# A nanobody against Cas2

The starting design is a nanobody that lays its CDR2 along an exposed strand of CRISPR-associated endonuclease Cas2 from Betaproteobacteria, with CDR3 resting beside a neighbouring helix. No binder here has been made or assayed; every structure and outcome is a prediction.

Cas2 target: MTTTRPRLTRWHIAYDIADPRRLRRVERALAAVGERVHNSLFVCELSAAELSALQTRLDERIDAGADVLRYTPLCRRDEARLRHLGRSASPDRADAWIV

Starting nanobody: QVQLVESGGGLVQAGGSLKVSCAASGRTSSIKNVAWFRQAPGKEREFVSGIFGPSMYVYADSVKGRFTISRDNTKNTVSLQMDSLKPEDTAVYYCAASDNAEAVLLGEEYFDYWGQGTQVTVSS

Predicted starting complex, target first:
Amino acid sequence: MTTTRPRLTRWHIAYDIADPRRLRRVERALAAVGERVHNSLFVCELSAAELSALQTRLDERIDAGADVLRYTPLCRRDEARLRHLGRSASPDRADAWIV
Amino acid sequence: QVQLVESGGGLVQAGGSLKVSCAASGRTSSIKNVAWFRQAPGKEREFVSGIFGPSMYVYADSVKGRFTISRDNTKNTVSLQMDSLKPEDTAVYYCAASDNAEAVLLGEEYFDYWGQGTQVTVSS
Repeated sequence: MTTTRPRLTRWHIAYDIADPRRLRRVERALAAVGERVHNSLFVCELSAAELSALQTRLDERIDAGADVLRYTPLCRRDEARLRHLGRSASPDRADAWIV
Repeated sequence: QVQLVESGGGLVQAGGSLKVSCAASGRTSSIKNVAWFRQAPGKEREFVSGIFGPSMYVYADSVKGRFTISRDNTKNTVSLQMDSLKPEDTAVYYCAASDNAEAVLLGEEYFDYWGQGTQVTVSS
């Protein structure tokens, strides 16, 4: 699986959407690729291409002057370590959400 | 061609606050992604926070809840408000910019324009 597909990164995506109609559209887009874990918070496991596509879809659904989308990658170190993949480290983070 | 200039660094006590700013000039109309990276002595440069396109605000887990990134398009500036500062936040803070969609991967290699950096020192 991991050797034949792009690496997935786990993202927490929080949102503060001023309008109820836009809120529903944003939540539907997030539910298509992730799971709600709290009010106004989804967890999504995404490849780079999937993240870029999600960004485009969410940008089309929000009002940038009123709405906020906050993204947090859970394993920022894993992306830096991927650039040094041949060095072998022992981080337990990589095994948590590999699909 | 884009030039980035950071300002606002300095010395502050732990628990204090500081705001750093990044002014962009040149052909800025195509720049959609702006980020802050930081580098402490002997460590790799690491992503801190960024704004990617109109609505994607990203925070590294280590600064989430303490740092707030904001953009002022009328002044072509991006600012990072840093609250509840810790000695571990001591670093040179760099502003970086890109029009590359892969910048959302947060690696420094995806950013084409860099400032000279501003030193932030947090004393205990």

Numbering is sequential along each chain, not an antibody scheme, and residues belong to the binder unless marked as the target's. Tyr57 and Tyr59 form backbone hydrogen bonds with target Leu69 and Tyr71, while Met56 and Val58 supply hydrophobic contacts. Each round edits the parent sequence, the best design so far, and is compared with it.

## The hydrophobic contacts and CDR3

What does p.Met56Val + p.Val104Tyr + p.Leu106Lys do? Met56 lies against target Leu51, Gln55 and Tyr71, Val104 against target Leu51, and Leu106 against target Trp11 and Pro73. Predicted affinity falls sharply, and no reliable binding position emerges. Reshaping these hydrophobic contacts together may leave too little to hold the nanobody.

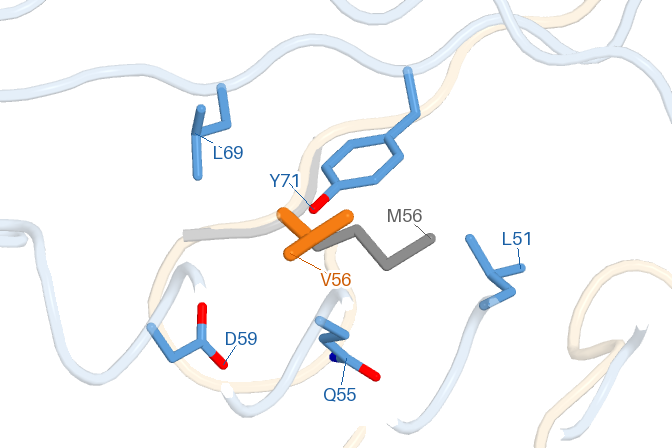
p.Met56Val overlaid on the parent's pose near target Leu51, Gln55 and Tyr71, with the old side chain gray, the new orange and the target blue. Dashes in these pictures mark polar contacts in a single prediction; the discussion ignores those that don't recur across predictions.

Can p.Glu109Ser matter, when this CDR3 glutamate has no lasting target contact? The variant is expected to be a stronger binder and becomes the parent sequence. Ser109 makes no lasting contact either, but Val104 gains a backbone hydrogen bond to target Ser52, while Leu105 and Leu106 loosen from target Ala48 and Pro73, respectively. The effect is probably indirect, through how CDR3 settles.

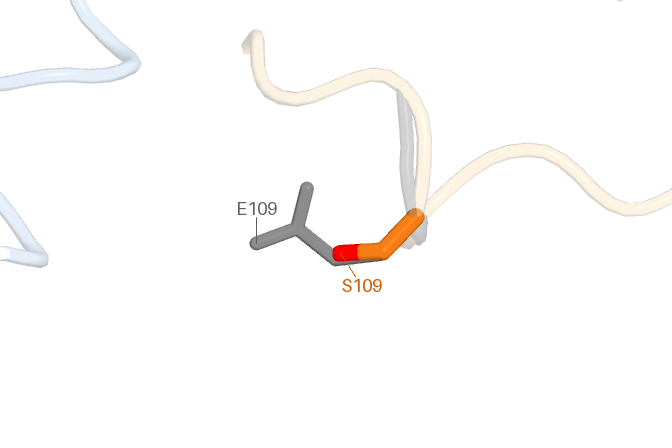
p.Glu109Ser, with the old binder overlaid on the new pose and no target residue close enough to draw.

## CDR2 between helix and strand

How does p.Ser55Ala fare, given that Ser55 hydrogen-bonds to target Asp59 and touches target Ile62? Predicted affinity rises, and the edit is kept. Alanine gives up the bond but retains the isoleucine contact. A methyl group may suit this nonpolar neighbour better than a hydroxyl that must shed water.

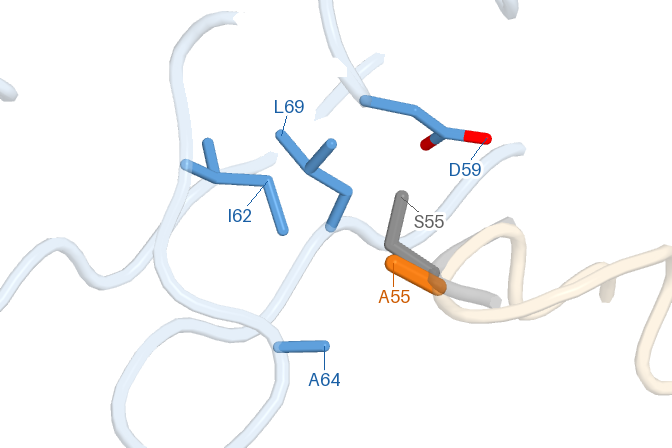
p.Ser55Ala beside target Asp59, Ile62 and Ala64.

What follows from p.Tyr57Glu + p.Glu102Asp + p.Ala103Gly? Tyr57 pairs with the target strand and leans on target Arg70; the two CDR3 residues only graze target Ser52. The combination is far inferior by the score. The nanobody sits differently, with Glu57 disengaged and Asp102 and Gly103 brushing the strand. Lost strand pairing probably matters, though no single edit can be blamed.

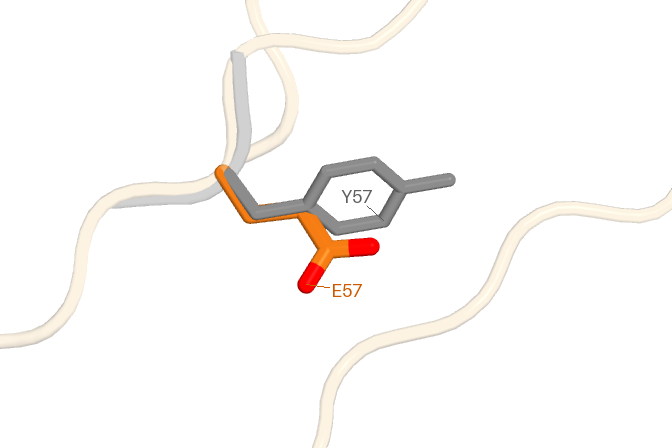
p.Tyr57Glu, with the old binder overlaid on the new pose and no target residue within drawing range.

What about p.Ala55Thr, where alanine touches target Ile62? This is predicted to be deleterious. Threonine keeps that contact, reaches target Ala64 and restores the hydrogen bond to target Asp59. As with serine, the bond apparently does not repay the cost of placing a hydroxyl here.

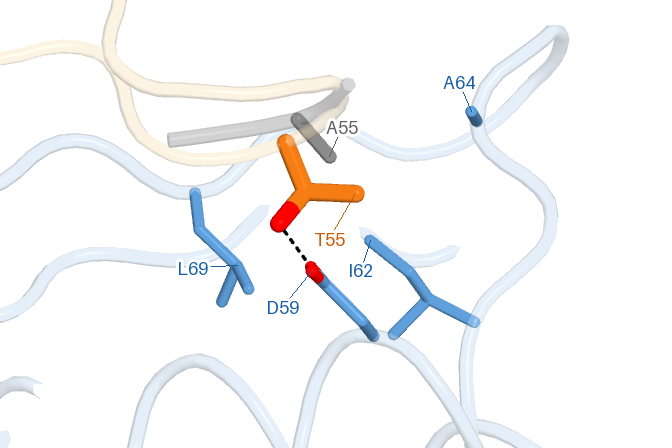
p.Ala55Thr among target Asp59, Ile62 and Ala64.

How does p.Pro54Phe affect the proline's contact with target Asp59? The variant is expected to be a much weaker binder. Phenylalanine still touches the aspartate, but the pose shifts. Tyr59 gains a hydrogen bond to target Arg70 and Leu105 returns to target Ala48, while Val104 loses its bond to target Ser52. Proline's compact, rigid ring may help set the loop's shape.

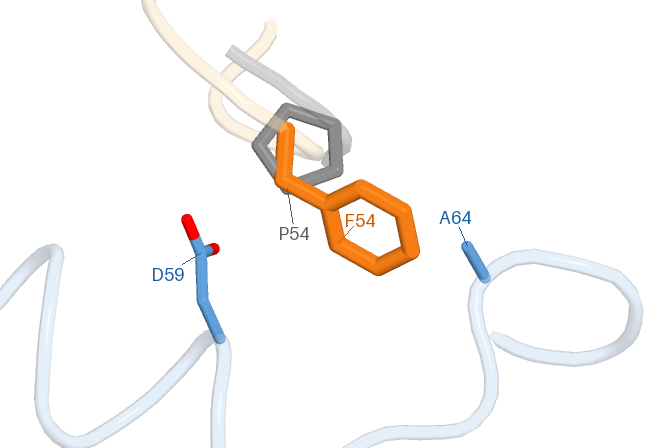
p.Pro54Phe near target Asp59 and Ala64.

What happens when p.Ala55Leu puts a larger nonpolar group beside target Ile62? Predicted affinity drops steeply, and the complex cannot be modelled with confidence. The site seems to have room for little more than a methyl group.

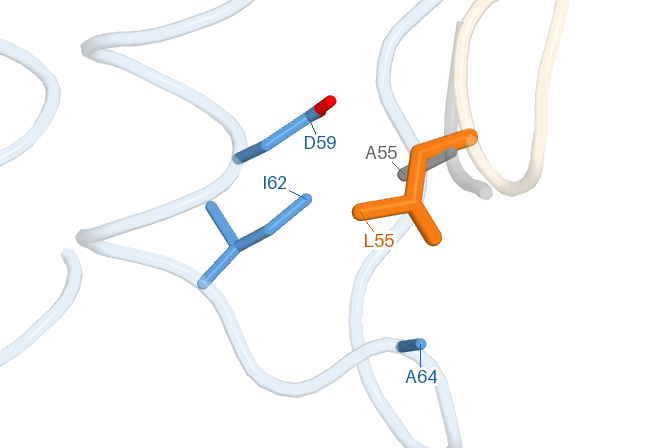
p.Ala55Leu with target Asp59, Ile62 and Ala64.

Where does p.Gly53Tyr lead, starting from a glycine that just skims target Gln55? The edit is predicted to be strongly deleterious, leaving no trustworthy pose. The ring may crowd the helix, or the loop may need backbone angles that favor glycine.

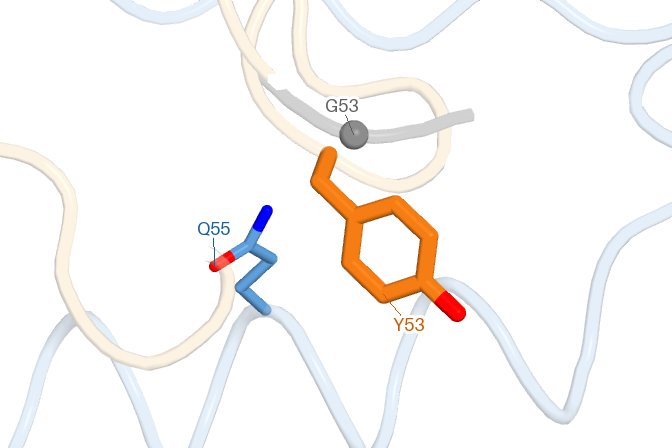
p.Gly53Tyr overlaid on the parent's pose beside target Gln55.

## The strand edge and the helix face

What comes of p.Tyr57Glu + p.Ala103Gly + p.Leu105Asp? Tyr57 pairs with the strand beside target Arg70, while Ala103 and Leu105 lightly brush target Ser52 and Ala48, respectively. This combination is superior by the score, and all three edits carry forward. Glu57 keeps the backbone bonds and forms a salt bridge with target Arg70; Gly103 still grazes the target serine, and Asp105 has no stable partner. The charge pairing plausibly helps, but is not isolated. The earlier combination with p.Glu102Asp in place of p.Leu105Asp fared very differently, so context matters.

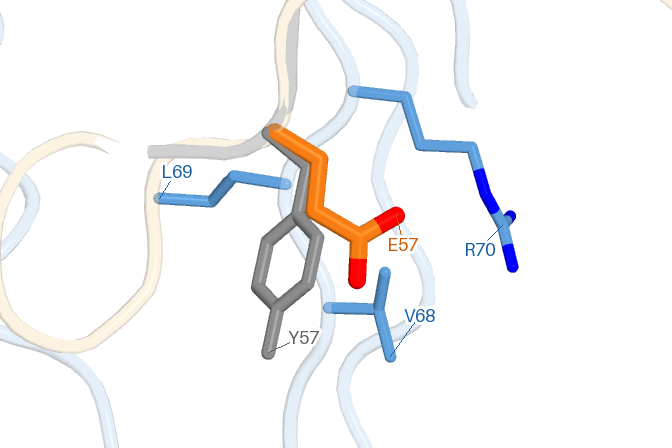
p.Tyr57Glu alongside target Val68, Leu69 and Arg70.

How does p.Gly53Arg compare with glycine's faint touch on target Gln55? Predicted affinity falls a long way. Arginine lies against that glutamine and forms a salt bridge with target Asp59, but the pose shifts and Met56 loses target Leu51. Accommodating the side chain seems to cost more than the bridge returns.

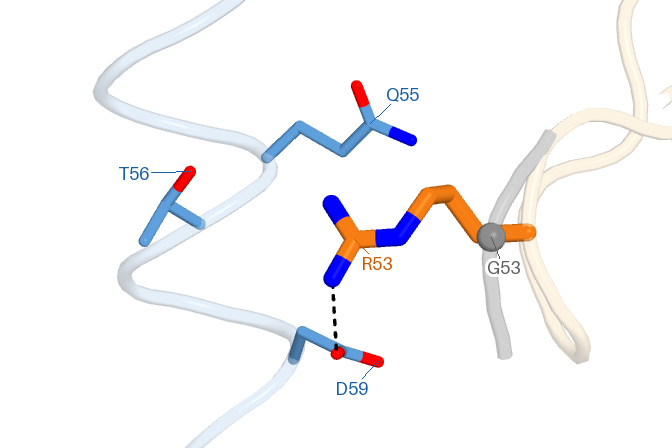
p.Gly53Arg facing target Gln55, Thr56 and Asp59.

What is the effect of p.Gly53Glu + p.Met56Leu + p.Gly103Arg? The glycines skim target Gln55 and Ser52, respectively, and Met56 meets target Leu51, Gln55 and Tyr71. A far weaker binder is expected, with no dependable placement. Filling position 53 could suffice to explain this, although the other edits may contribute.

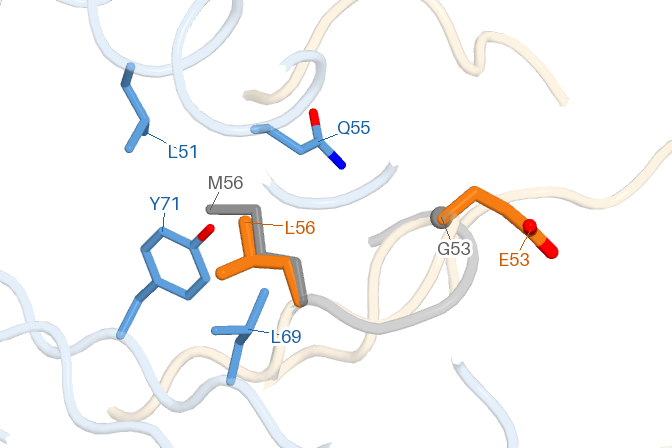
p.Met56Leu and p.Gly53Glu overlaid on the parent's pose near target Leu51, Gln55 and Tyr71.

How does p.Pro54Val + p.Glu57Gln + p.Leu106Trp turn out? Pro54 touches target Asp59, Glu57 bridges to target Arg70, and Leu106 now only brushes target Trp11 and Pro73. The result is markedly inferior by the score. Val54 adds a backbone hydrogen bond to the aspartate and Trp106 makes fuller contact, while Gln57 keeps the strand pairing without the salt bridge. Losing the charge, the proline or both may outweigh those gains.

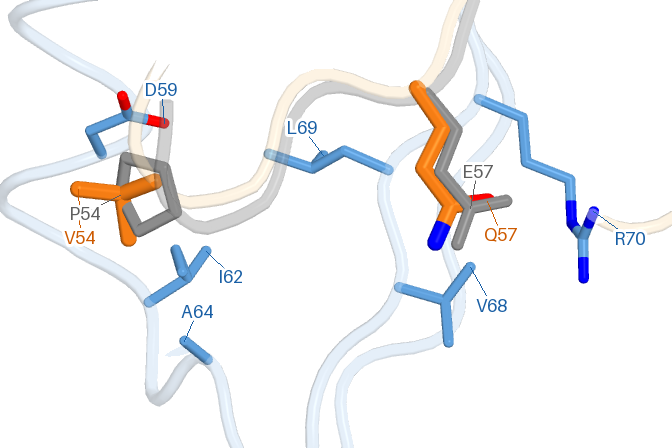
p.Glu57Gln and p.Pro54Val with target Asp59, Leu69 and Arg70.

## Around CDR3 and the CDR2 turn

Does p.Glu108Pro change anything, at a CDR3 position with no persistent target contact? It is predicted to be neutral, and the parent sequence stands. Proline also stays clear of the target, suggesting that this position contributes little.

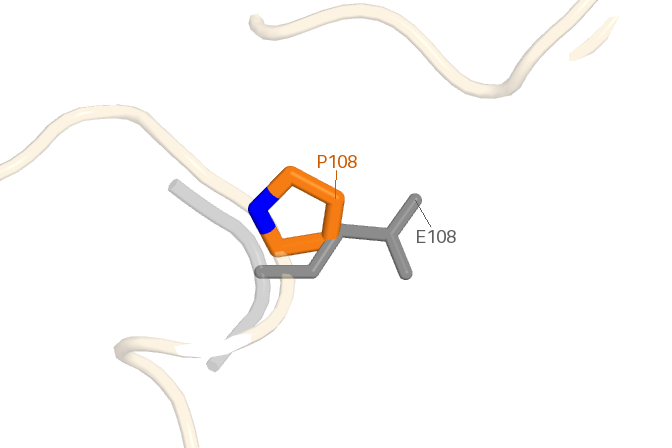
p.Glu108Pro, with no target residue near enough to show.

What does the small side chain of p.Gly53Ser do where glycine skims target Gln55? Predicted affinity falls. Serine contacts the glutamine and hydrogen-bonds to target Asp59, but Pro54 loses its hold on that aspartate. Even a small addition appears to disturb the turn.

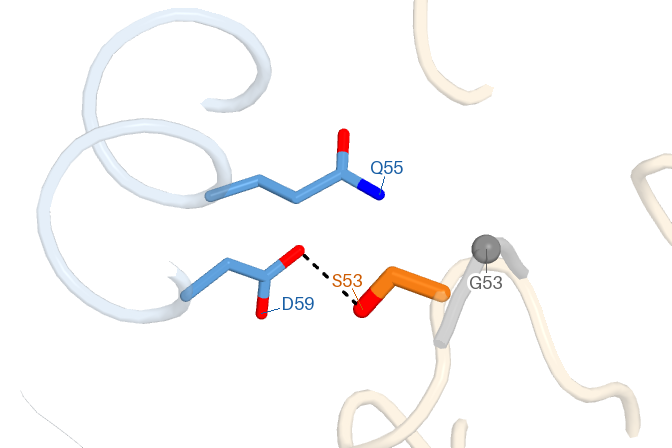
p.Gly53Ser beside target Gln55 and Asp59, with the old binder overlaid on the new pose.

What results from p.Pro54Ala + p.Met56Leu + p.Glu57Phe? The old residues supply the contact with target Asp59, the fit between target Leu51 and Tyr71, and the strand pairing with its salt bridge. The set is predicted to be severely deleterious, and its pose is uncertain. Loop rigidity, hydrophobic fit and charge all change, so their shares cannot be separated.

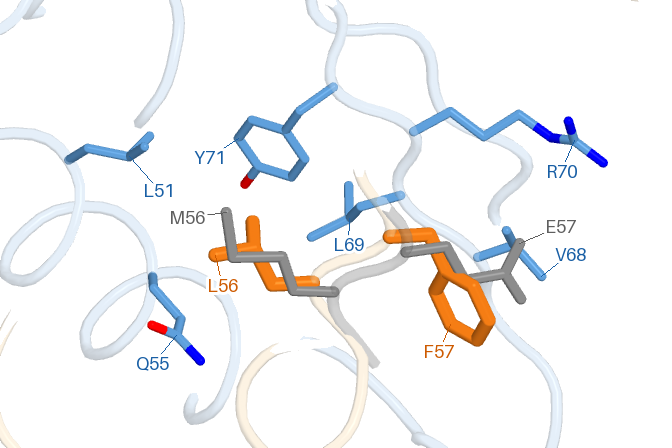
p.Glu57Phe and p.Met56Leu near target Leu51, Arg70 and Tyr71.

How is p.Pro54Arg + p.Ala55Glu + p.Ala101Ser received? Pro54 and Ala55 touch target Asp59 and Ile62, respectively, while Ala101 in CDR3 has no regular partner. The variant is expected to bind much more weakly and finds no convincing position. Long, charged side chains probably overfill the turn, and target Asp59 may repel the glutamate.

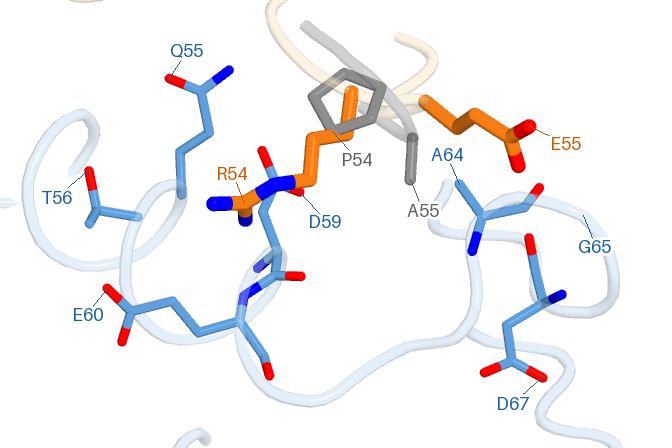
p.Pro54Arg and p.Ala55Glu overlaid on the parent's pose near target Asp59, Glu60 and Ala64.

What does p.Phe52Leu + p.Gly103Gln + p.Leu106Trp bring? The Phe52 backbone bonds to target Gln55, Gly103 grazes target Ser52, and Leu106 brushes target Trp11 and Pro73. Predicted affinity falls heavily, without a credible pose. The old contacts do not explain this, since leucine could offer the same backbone bond.

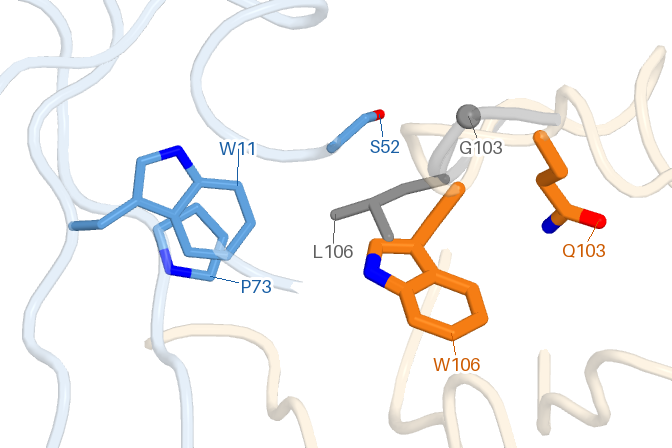
p.Leu106Trp and p.Gly103Gln overlaid on the parent's pose near target Trp11, Ser52 and Pro73.

## What Cas2 asks of a binder

The best design carries p.Ser55Ala + p.Tyr57Glu + p.Ala103Gly + p.Leu105Asp + p.Glu109Ser. It has a confidently modelled interface and is expected to be a much stronger binder than the start.

Best sequence: QVQLVESGGGLVQAGGSLKVSCAASGRTSSIKNVAWFRQAPGKEREFVSGIFGPAMEVYADSVKGRFTISRDNTKNTVSLQMDSLKPEDTAVYYCAASDNAEGVDLGESYFDYWGQGTQVTVSS

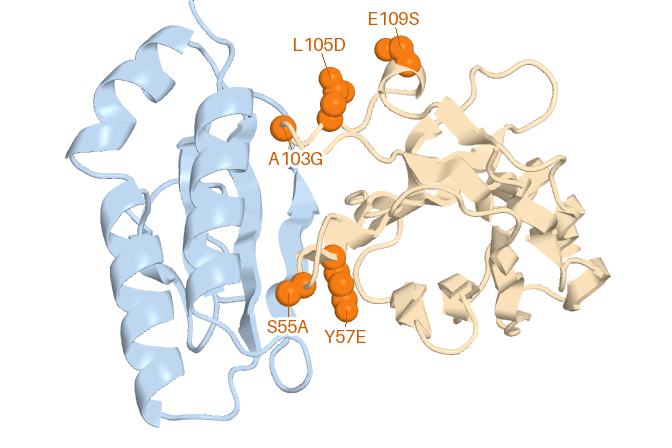
The final complex, with the target pale blue, the binder pale orange and side chains that differ from the start as orange spheres.

The predictions favor backbone pairing from positions 57 and 59 to target Leu69 and Tyr71, with an acidic residue at 57 facing target Arg70. Hydrophobic Met56, Val58 and Val104 cover target Leu51, Tyr71 and Trp11, though none was edited alone. Backbone bonds from Phe52 and Val104 hold the helix, while framework Asp61 and Lys64 rest on target Thr72, the lysine also bonding to target His12.

The clearest predicted preference is a compact CDR2 turn: glycine at 53, proline at 54 and alanine at 55. The predictions argue against bulk there, and against adding polar side chains to reach target Asp59, because those bonds consistently accompany poorer computed outcomes.